# Fitting a minibinder to an HTH iclR-type domain

The binder covers a patch of helices and loops on its target, an HTH iclR-type domain-containing protein. This surface mixes hydrophobic side chains with glutamines, charged groups and exposed backbone. The 68-residue minibinder meets it mainly through its third helix.

Target sequence: MTACHRNTQLSVQIRQILETVPESALPMTYQQLAEALALEPPRTIQRVALTLEELMREDAEQGRPFIAALVVSRQGEGLPAMGFFDLAVELERFPSDPAQYAEAYLAEFRQAMAQRG

Starting binder: GLSKEEERLFYYFKKFLRAMDEQDYKKARKALKKANEISGMPFMEMSLSDAELFAFDFVQRAEKKLAQ

Predicted starting complex, target first:
């Protein structure tokens, strides 16, 4: 309840990285982002994933493209982790049918890239 | 509720995540071996960071199902 308006130190750092890296460095993986932040164990990947979810809620509140769309899982077909899609559907920004996720994601990625300038 | 397979995977993915928190990577790999045997998915071939992301997503979804 109270977390949707909170900006953590990590969320500010992640947004700054994703807004400033060269276009050729995007998308980044969760591991690459954790390394760029110099995060130390434990729970480095989990902390990145949860913080990206905080950013998604902020972006949704502001009517902005999800900056988290710029971060992808190494294991997928160049897509974000499933938690991204779960939250995007919960926020009513993506269709609930998983067959449409890749198309919705590509549109979101393009908008997030354009938002950077 | 969780299916029987989901329940077993939930148990071992939680063990895996706790082992990662302790930086006990031998125990973490052992838990992934069990998850691999249960599901048939190749968790033993994944890097620990990729496995951590997958396990975390799985555990989150399982916890939501249990919380109703």
């Amino acid at each position: 309840m109270t977390a949707c308006h909170r900006n953590t130190q990590l969320s500010v750092q992640i947004r700054q990285i994703l807004e400033t890296v060269p276009e050729s460095a995007l998308p980044m993986t969760y591991q690459q982002l954790a390394e760029a932040l110099a995060l130390e164990p434990p729970r480095t990947i989990q902390r990145v994933a949860l913080t990206l979810e905080e950013l998604m809620r902020e972006d949704a509140e502001q009517g902005r493209p999800f900056i988290a769309a710029l971060v992808v899982s190494r294991q997928g077909e160049g897509l974000p982790a499933m938690g991204f899609f779960d939250l995007a559907v919960e926020l009513e920004r993506f269709p609930s049918d998983p067959a449409q996720y890749a198309e919705a994601y590509l549109a979101e990625f393009r908008q997030a890239m354009a938002q950077r300038g | 509720g969780l299916s029987k397979e989901e329940e077993r995977l939930f148990y071992y993915f939680k063990k895996f995540l706790r082992a990662m928190d302790e930086q006990d990577y031998k125990k973490a790999r052992k838990a992934l071996k069990k998850a691999n045997e249960i599901s048939g998915m190749p968790f033993m071939e994944m890097s620990l960071s990729d496995a951590e992301l997958f396990a975390f997503d799985f555990v989150q979804r399982a916890e939501k199902k249990l919380a109703q």

All structures and changes in binding described here are computed, not measured. Each candidate is made from the best design so far, called the template, and compared with it.

## 1. E52Y

Q: Binder Glu52, in helix 3, rests against target Ile45 and Gln46 and hydrogen-bonds to the latter. What does tyrosine do here?

A: It is predicted to be highly damaging. No reliable binding arrangement emerges, perhaps because the ring is too bulky.

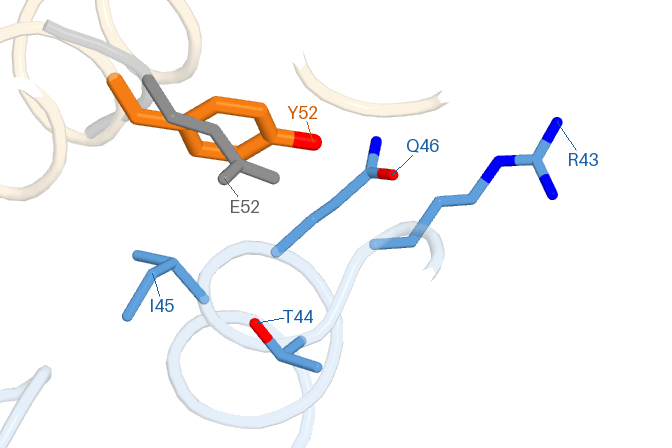
E52Y near target Arg43, Thr44, Ile45 and Gln46, with the old side chain gray, the new one orange and target residues blue. These views use one predicted model apiece and draw its polar contacts as dashes; some don't hold up in repeat predictions, and the text doesn't count them.

## 2. D57N

Q: Binder Asp57, in helix 3, hydrogen-bonds to the backbone of target Met82. What if it loses its charge?

A: The mutation is predicted to be tolerated, but is not kept. Asn57 bonds to the backbone of target Gly83 instead, apparently an even trade.

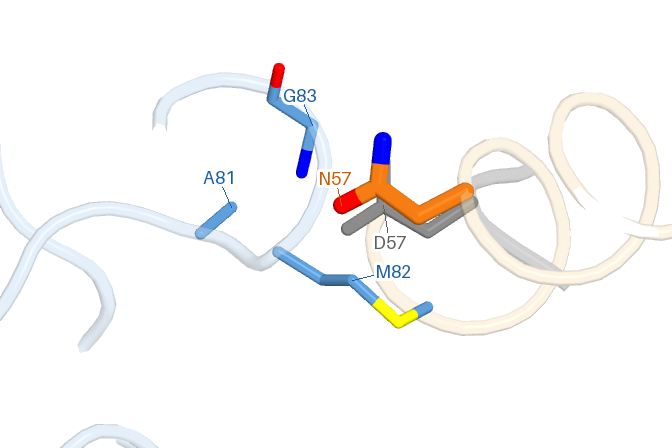
D57N beside target Ala81, Met82 and Gly83.

## 3. L17M

Q: Binder Leu17, in helix 1, only grazes target Gln46. How does methionine compare?

A: It is predicted to be tolerated, and the template stays. Met17 is just as peripheral, which may explain the result, although binder Asp50 loses its contact with target Arg74 and its hydrogen bond to target Gln75.

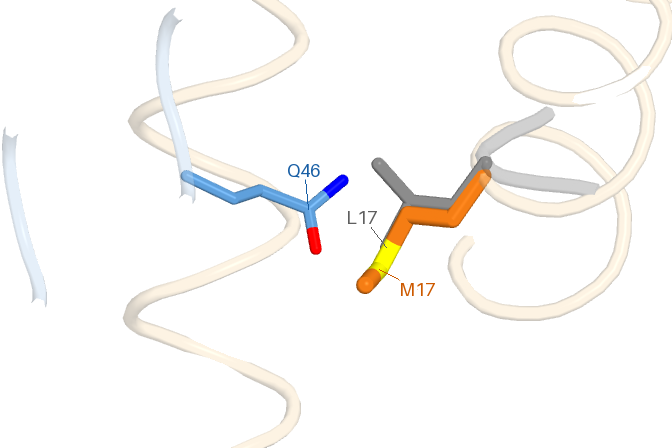
L17M near target Gln46.

## 4. E52K

Q: What follows from reversing the charge of binder Glu52, next to target Ile45 and Gln46?

A: Severe damage is predicted, and the binder cannot be placed with confidence. Nearby target Arg43 may repel the lysine.

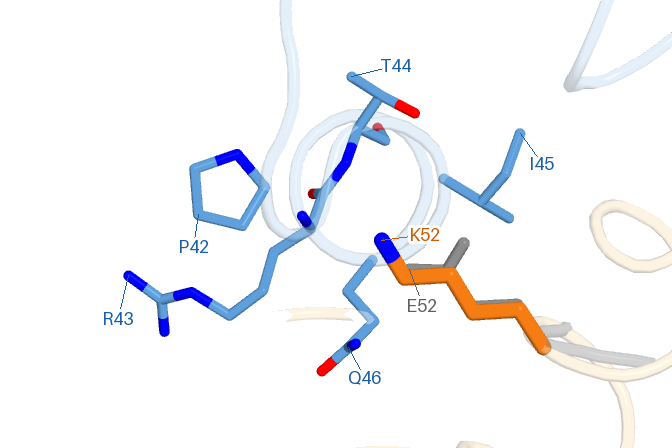
E52K overlaid on the template's pose, near target Arg43, Ile45 and Gln46.

## 5. Q60R

Q: Binder Gln60, in helix 3, scarcely reaches target Leu50 and Glu53. How does arginine fare?

A: It is predicted to be highly advantageous. Arg60 forms a salt bridge with target Glu53, probably because it offers both reach and positive charge. Binder Asp57 gains a bond to the backbone of target Gly83, though it now lies near the like charge of target Glu53, and some packing elsewhere is lost. This candidate becomes the template.

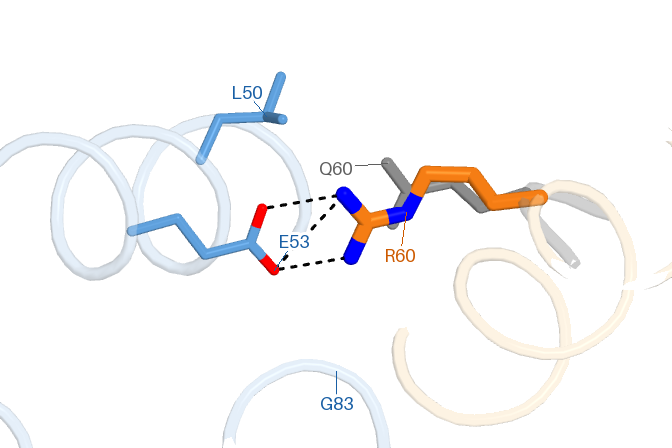
Q60R with target Leu50, Glu53 and Gly83.

## 6. E52N

Q: Binder Glu52 still lies against target Ile45 and Gln46. What does a shorter, neutral side chain do?

A: Asparagine is predicted to be tolerated, but is not carried forward. It gives up the packing and keeps the hydrogen bond to target Gln46, suggesting that a modest polar group suffices without a negative charge.

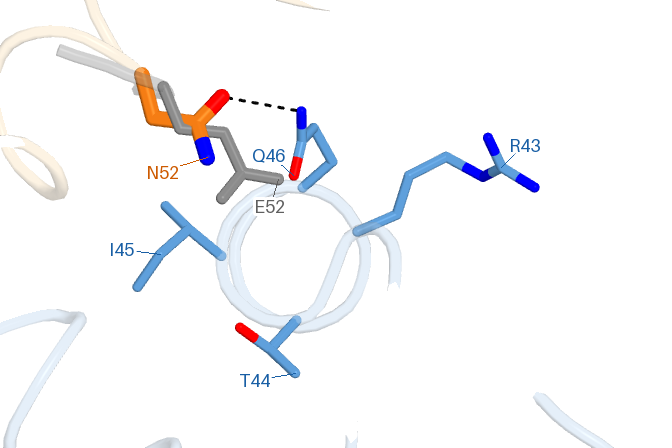
E52N near target Arg43, Ile45 and Gln46.

## 7. F56Y

Q: Binder Phe56, in helix 3, lies across target Gln46 and Leu50. What does adding a hydroxyl do?

A: The addition is predicted to be damaging. Tyr56 touches the same residues, so the contacts do not explain the loss. Partly burying the hydroxyl may carry a cost.

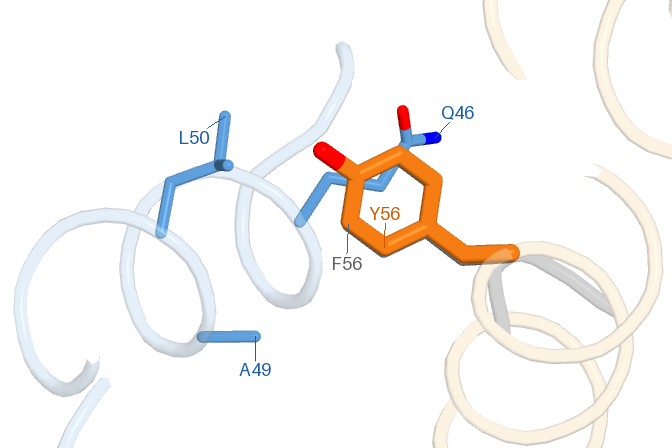
F56Y against target Gln46, Ala49 and Leu50.

## 8. M46E/L53A/D57E

Q: Binder Met46, in a loop, touches target Gln75. In helix 3, binder Leu53 nestles among target Tyr30, Ile45 and Ala81, while binder Asp57 bonds to the backbone of target Met82 and Gly83. What if all three change?

A: The combination is predicted to be highly damaging, leaving no dependable complex. Shrinking Leu53 plausibly leaves a hydrophobic gap, but its effect is not isolated.

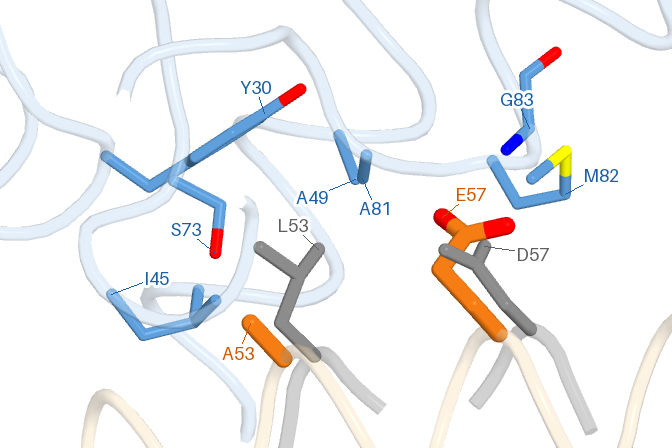
L53A and D57E with target Tyr30, Ile45, Ala81, Met82 and Gly83.

## 9. F56S

Q: What if serine replaces the binder's Phe56 ring over target Gln46 and Leu50?

A: This is predicted to be severely damaging. Ser56 hydrogen-bonds to target Gln46 but misses Leu50, and binder Glu52 loses its own bond to that glutamine. A small polar group seems a poor substitute for hydrophobic coverage.

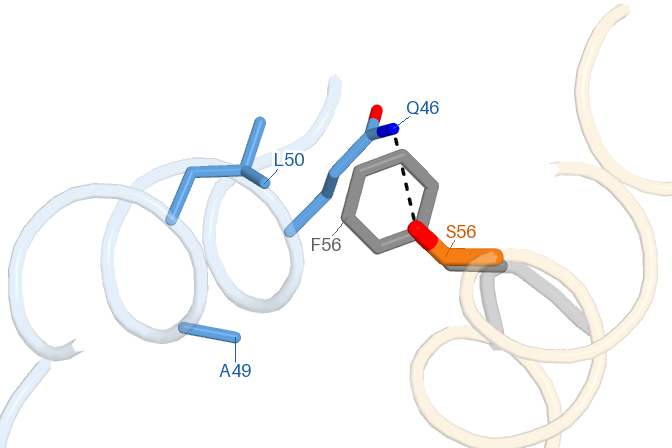
F56S beside target Gln46, Ala49 and Leu50.

## 10. L17Q/S49F/L53I

Q: Binder Leu17 grazes target Gln46, binder Ser49 in helix 3 meets target Gln31 and Ile45, and binder Leu53 contacts target Tyr30, Ile45 and Ala81. How does this trio of mutations fare?

A: It is predicted to be damaging. Gln17 makes no lasting contact, while Phe49 and Ile53 retain their partners and Ile53 adds target Ala49. Binder Glu52 trades its hydrogen bond with target Gln46 for bonds to the target backbone. The new shapes may shift the helix, but no single mutation can be blamed.

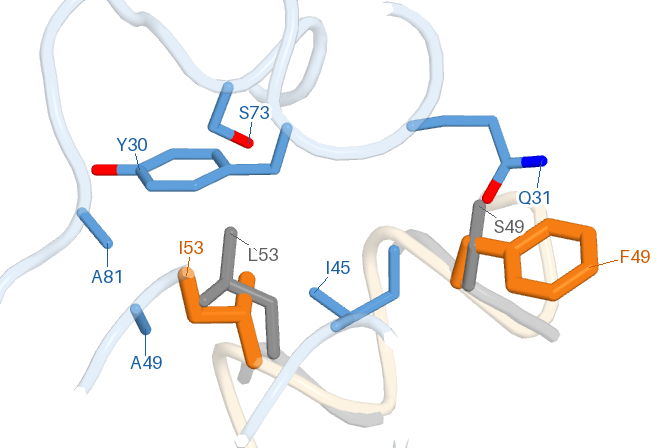
S49F and L53I with target Tyr30, Gln31, Ile45, Ala49 and Ala81.

## 11. M46Q/S49N/F56H

Q: Binder Met46 touches target Gln75, binder Ser49 meets target Gln31 and Ile45, and binder Phe56 covers target Gln46 and Leu50. What do polar replacements do?

A: They are predicted to be highly damaging. Asn49 and His56 keep their partners and add hydrogen bonds to target Gln31 and Gln46, respectively, while the binder's new loop glutamine disengages. The bonds may not repay the lost hydrophobic character.

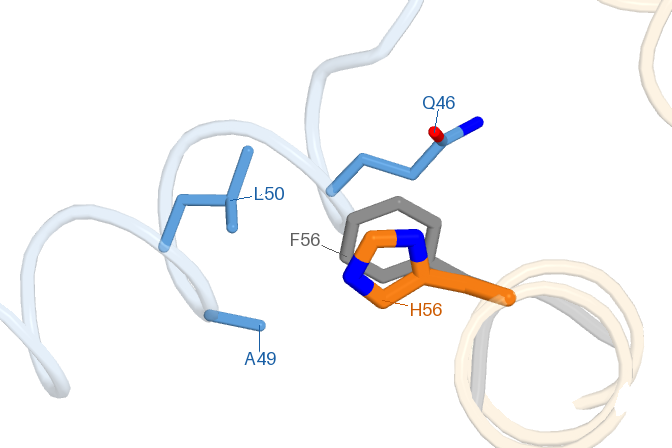
F56H against target Gln46, Ala49 and Leu50.

## 12. D21H/D50E/F56I

Q: Binder Asp21, in helix 1, forms a salt bridge with target Arg43. In helix 3, binder Asp50 touches target Gln75 and binder Phe56 covers target Gln46 and Leu50. What happens when they change together?

A: Heavy damage is predicted, with no trustworthy placement of the binder. Losing the salt bridge or the aromatic ring could contribute.

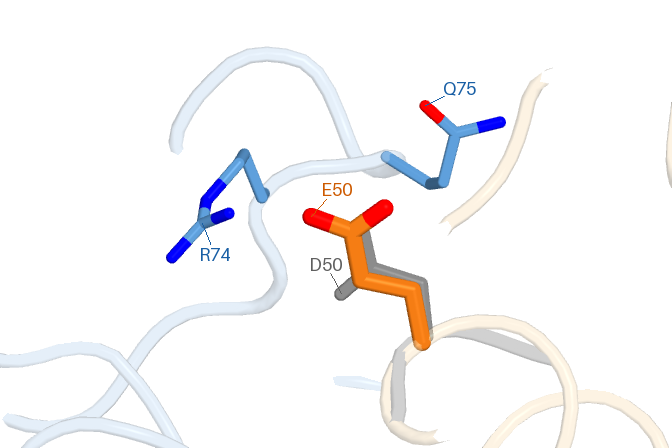
D50E overlaid on the template's pose, beside target Arg74 and Gln75.

## 13. D21E

Q: Binder Asp21 pairs with target Arg43. What does a longer acid do?

A: It is predicted to be tolerated, and the template is unchanged. Glu21 keeps the salt bridge and also touches target Pro42, suggesting that either length serves.

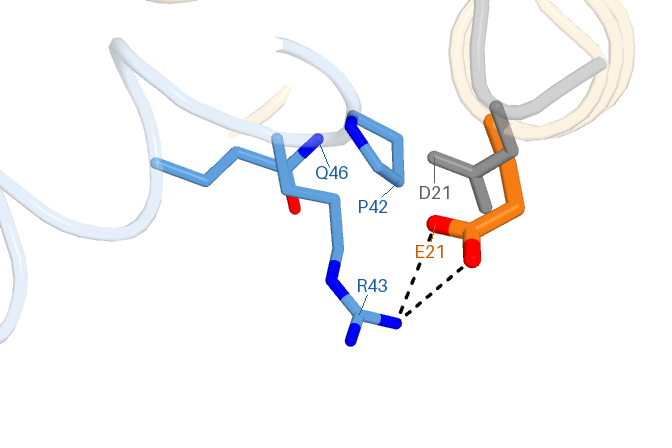
D21E with target Pro42, Arg43 and Gln46.

## 14. D50E/L53S/D57N

Q: Binder Asp50 touches target Gln75, binder Leu53 sits among target Tyr30, Ile45 and Ala81, and binder Asp57 bonds to the target backbone at Met82 and Gly83. How does this set fare?

A: It is predicted to be severely damaging and yields no convincing complex. D57N alone is tolerated on the earlier template, so suspicion falls on the other two, especially serine in a hydrophobic site.

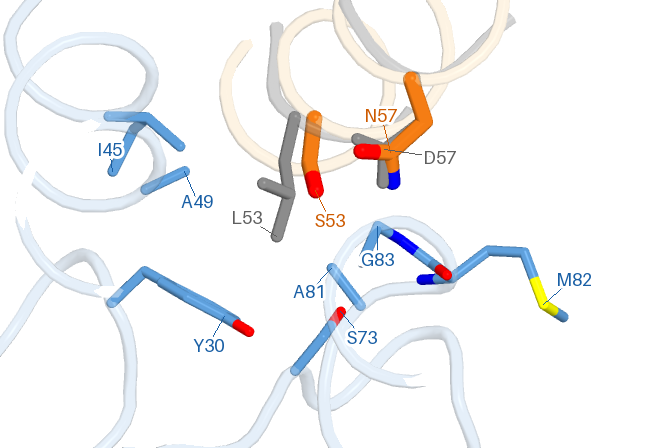
L53S and D57N with target Tyr30, Ile45, Ala81, Met82 and Gly83.

## 15. R60T

Q: Binder Arg60 pairs with target Glu53. What does threonine do in its place?

A: The swap is predicted to be highly damaging. Thr60 makes no lasting contact, and binder Asp57 loses its bond to target Gly83. Like the original glutamine, threonine lacks the charge and reach that this position appears to reward.

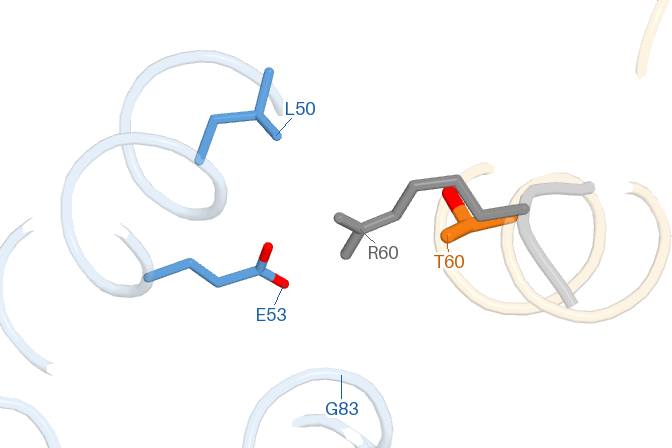
R60T near target Leu50, Glu53 and Gly83.

## 16. F56M/D57G/R61P

Q: Binder Phe56 covers target Gln46 and Leu50, and binder Asp57 bonds to the target backbone at Met82 and Gly83. Further along helix 3, binder Arg61 touches target Met82 and pairs with target Asp86. What comes of replacing all three?

A: The result is predicted to be highly damaging, with no reliable binding mode. Besides removing contacts, glycine and proline may destabilize the helix.

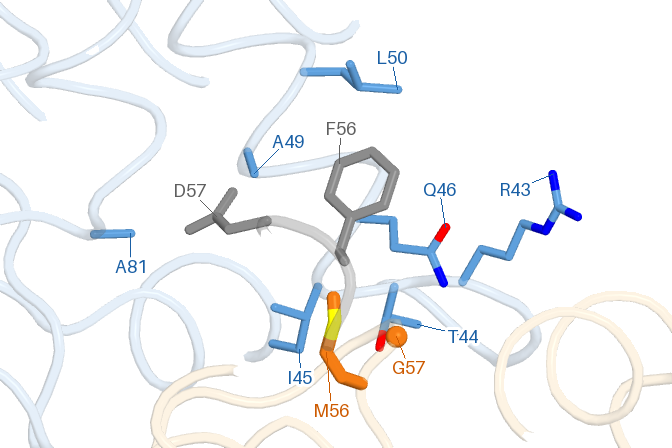
F56M and D57G overlaid on the template's pose, near target Gln46, Ala49, Leu50 and Ala81.

## 17. F56Q

Q: How does glutamine compare with binder Phe56 over target Gln46 and Leu50?

A: It is predicted to be severely damaging, and the binder's placement becomes uncertain. A flexible amide probably cannot stand in for a flat, nonpolar ring.

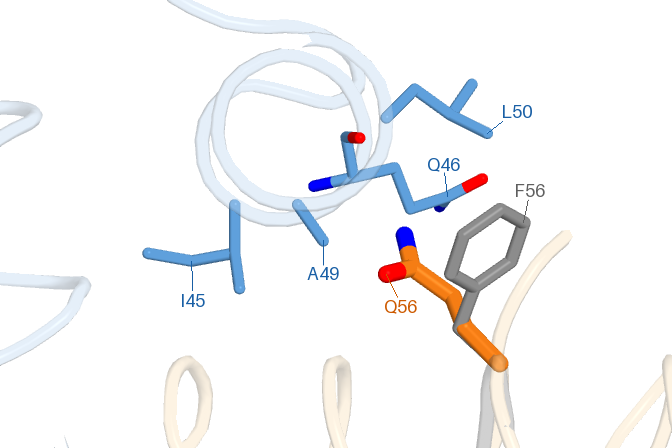
F56Q overlaid on the template's pose, near target Ile45, Gln46, Ala49 and Leu50.

## 18. D50P

Q: Binder Asp50, early in helix 3, touches target Gln75. What does proline do here?

A: Major damage is predicted, and no well-defined complex results. Proline removes the acid and a backbone NH, and may distort the start of the helix.

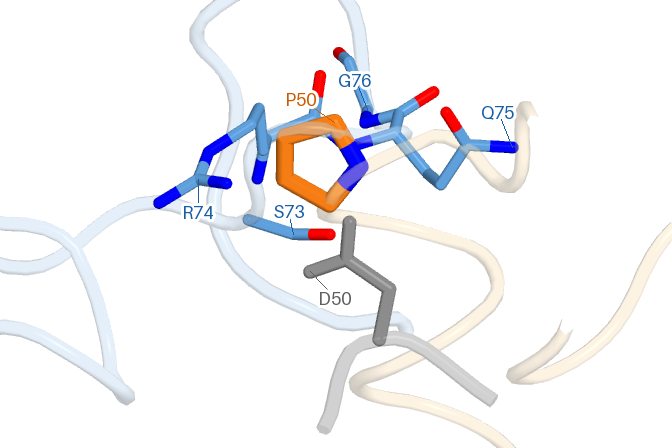
D50P overlaid on the template's pose, beside target Ser73, Arg74, Gln75 and Gly76.

## 19. E7K/P42G/D57Y

Q: Binder Glu7 in helix 1 and binder Pro42 in a loop have no consistent target partners. Binder Asp57 bonds to the backbone of target Met82 and Gly83, close to target Glu53. What if all three change?

A: The combination is predicted to be advantageous. Tyr57 lies against target Ala49, Ala81, Met82 and Gly83 and hydrogen-bonds to target Glu53, while Lys7 and Gly42 stay out of the interface. Added packing and relief of charge repulsion are plausible reasons, though D57Y is not tested alone. All three mutations enter the template.

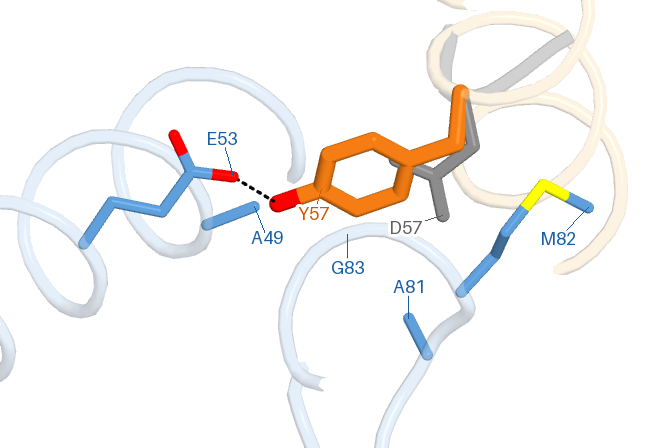
D57Y with target Ala49, Glu53, Ala81, Met82 and Gly83.

## What this target wants

The best design carries E7K/P42G/D57Y/Q60R and is predicted to bind far better than the starting binder.

Final binder: GLSKEEKRLFYYFKKFLRAMDEQDYKKARKALKKANEISGMGFMEMSLSDAELFAFYFVRRAEKKLAQ

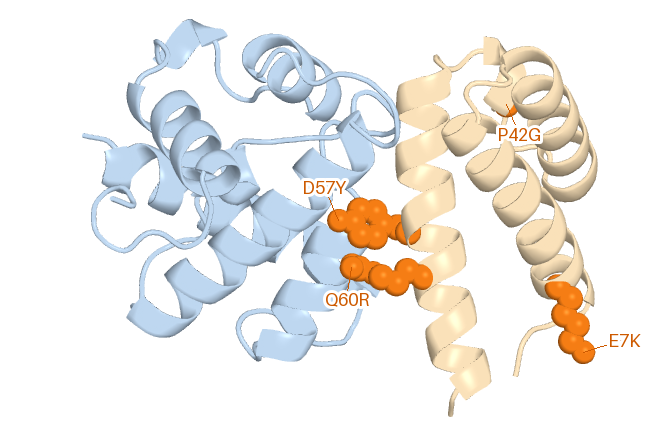
The final complex, with the target pale blue, the binder pale orange and side chains that differ from the start as orange spheres.

The predictions favor an intact third helix with a hydrophobic center: binder Leu53 against target Tyr30, Ile45 and Ala81, and binder Phe56 over target Gln46 and Leu50. The clearest gain comes from a long, positive side chain at binder position 60, facing target Glu53. Tyrosine at binder position 57 appears to complement it, although that evidence comes from a combined mutation.

Around this center, the favored design has an acid at binder position 21 for target Arg43, and a modest hydrogen-bonding residue at binder position 52 for target Gln46. It also retains binder Asp50 beside target Arg74 and Gln75, and binder Arg61 opposite target Asp86.

The predictions disfavor tyrosine or lysine at binder position 52, polar replacements for Phe56, threonine at 60 and proline in helix 3. Judging from combined mutations, shrinking Leu53 is also best avoided.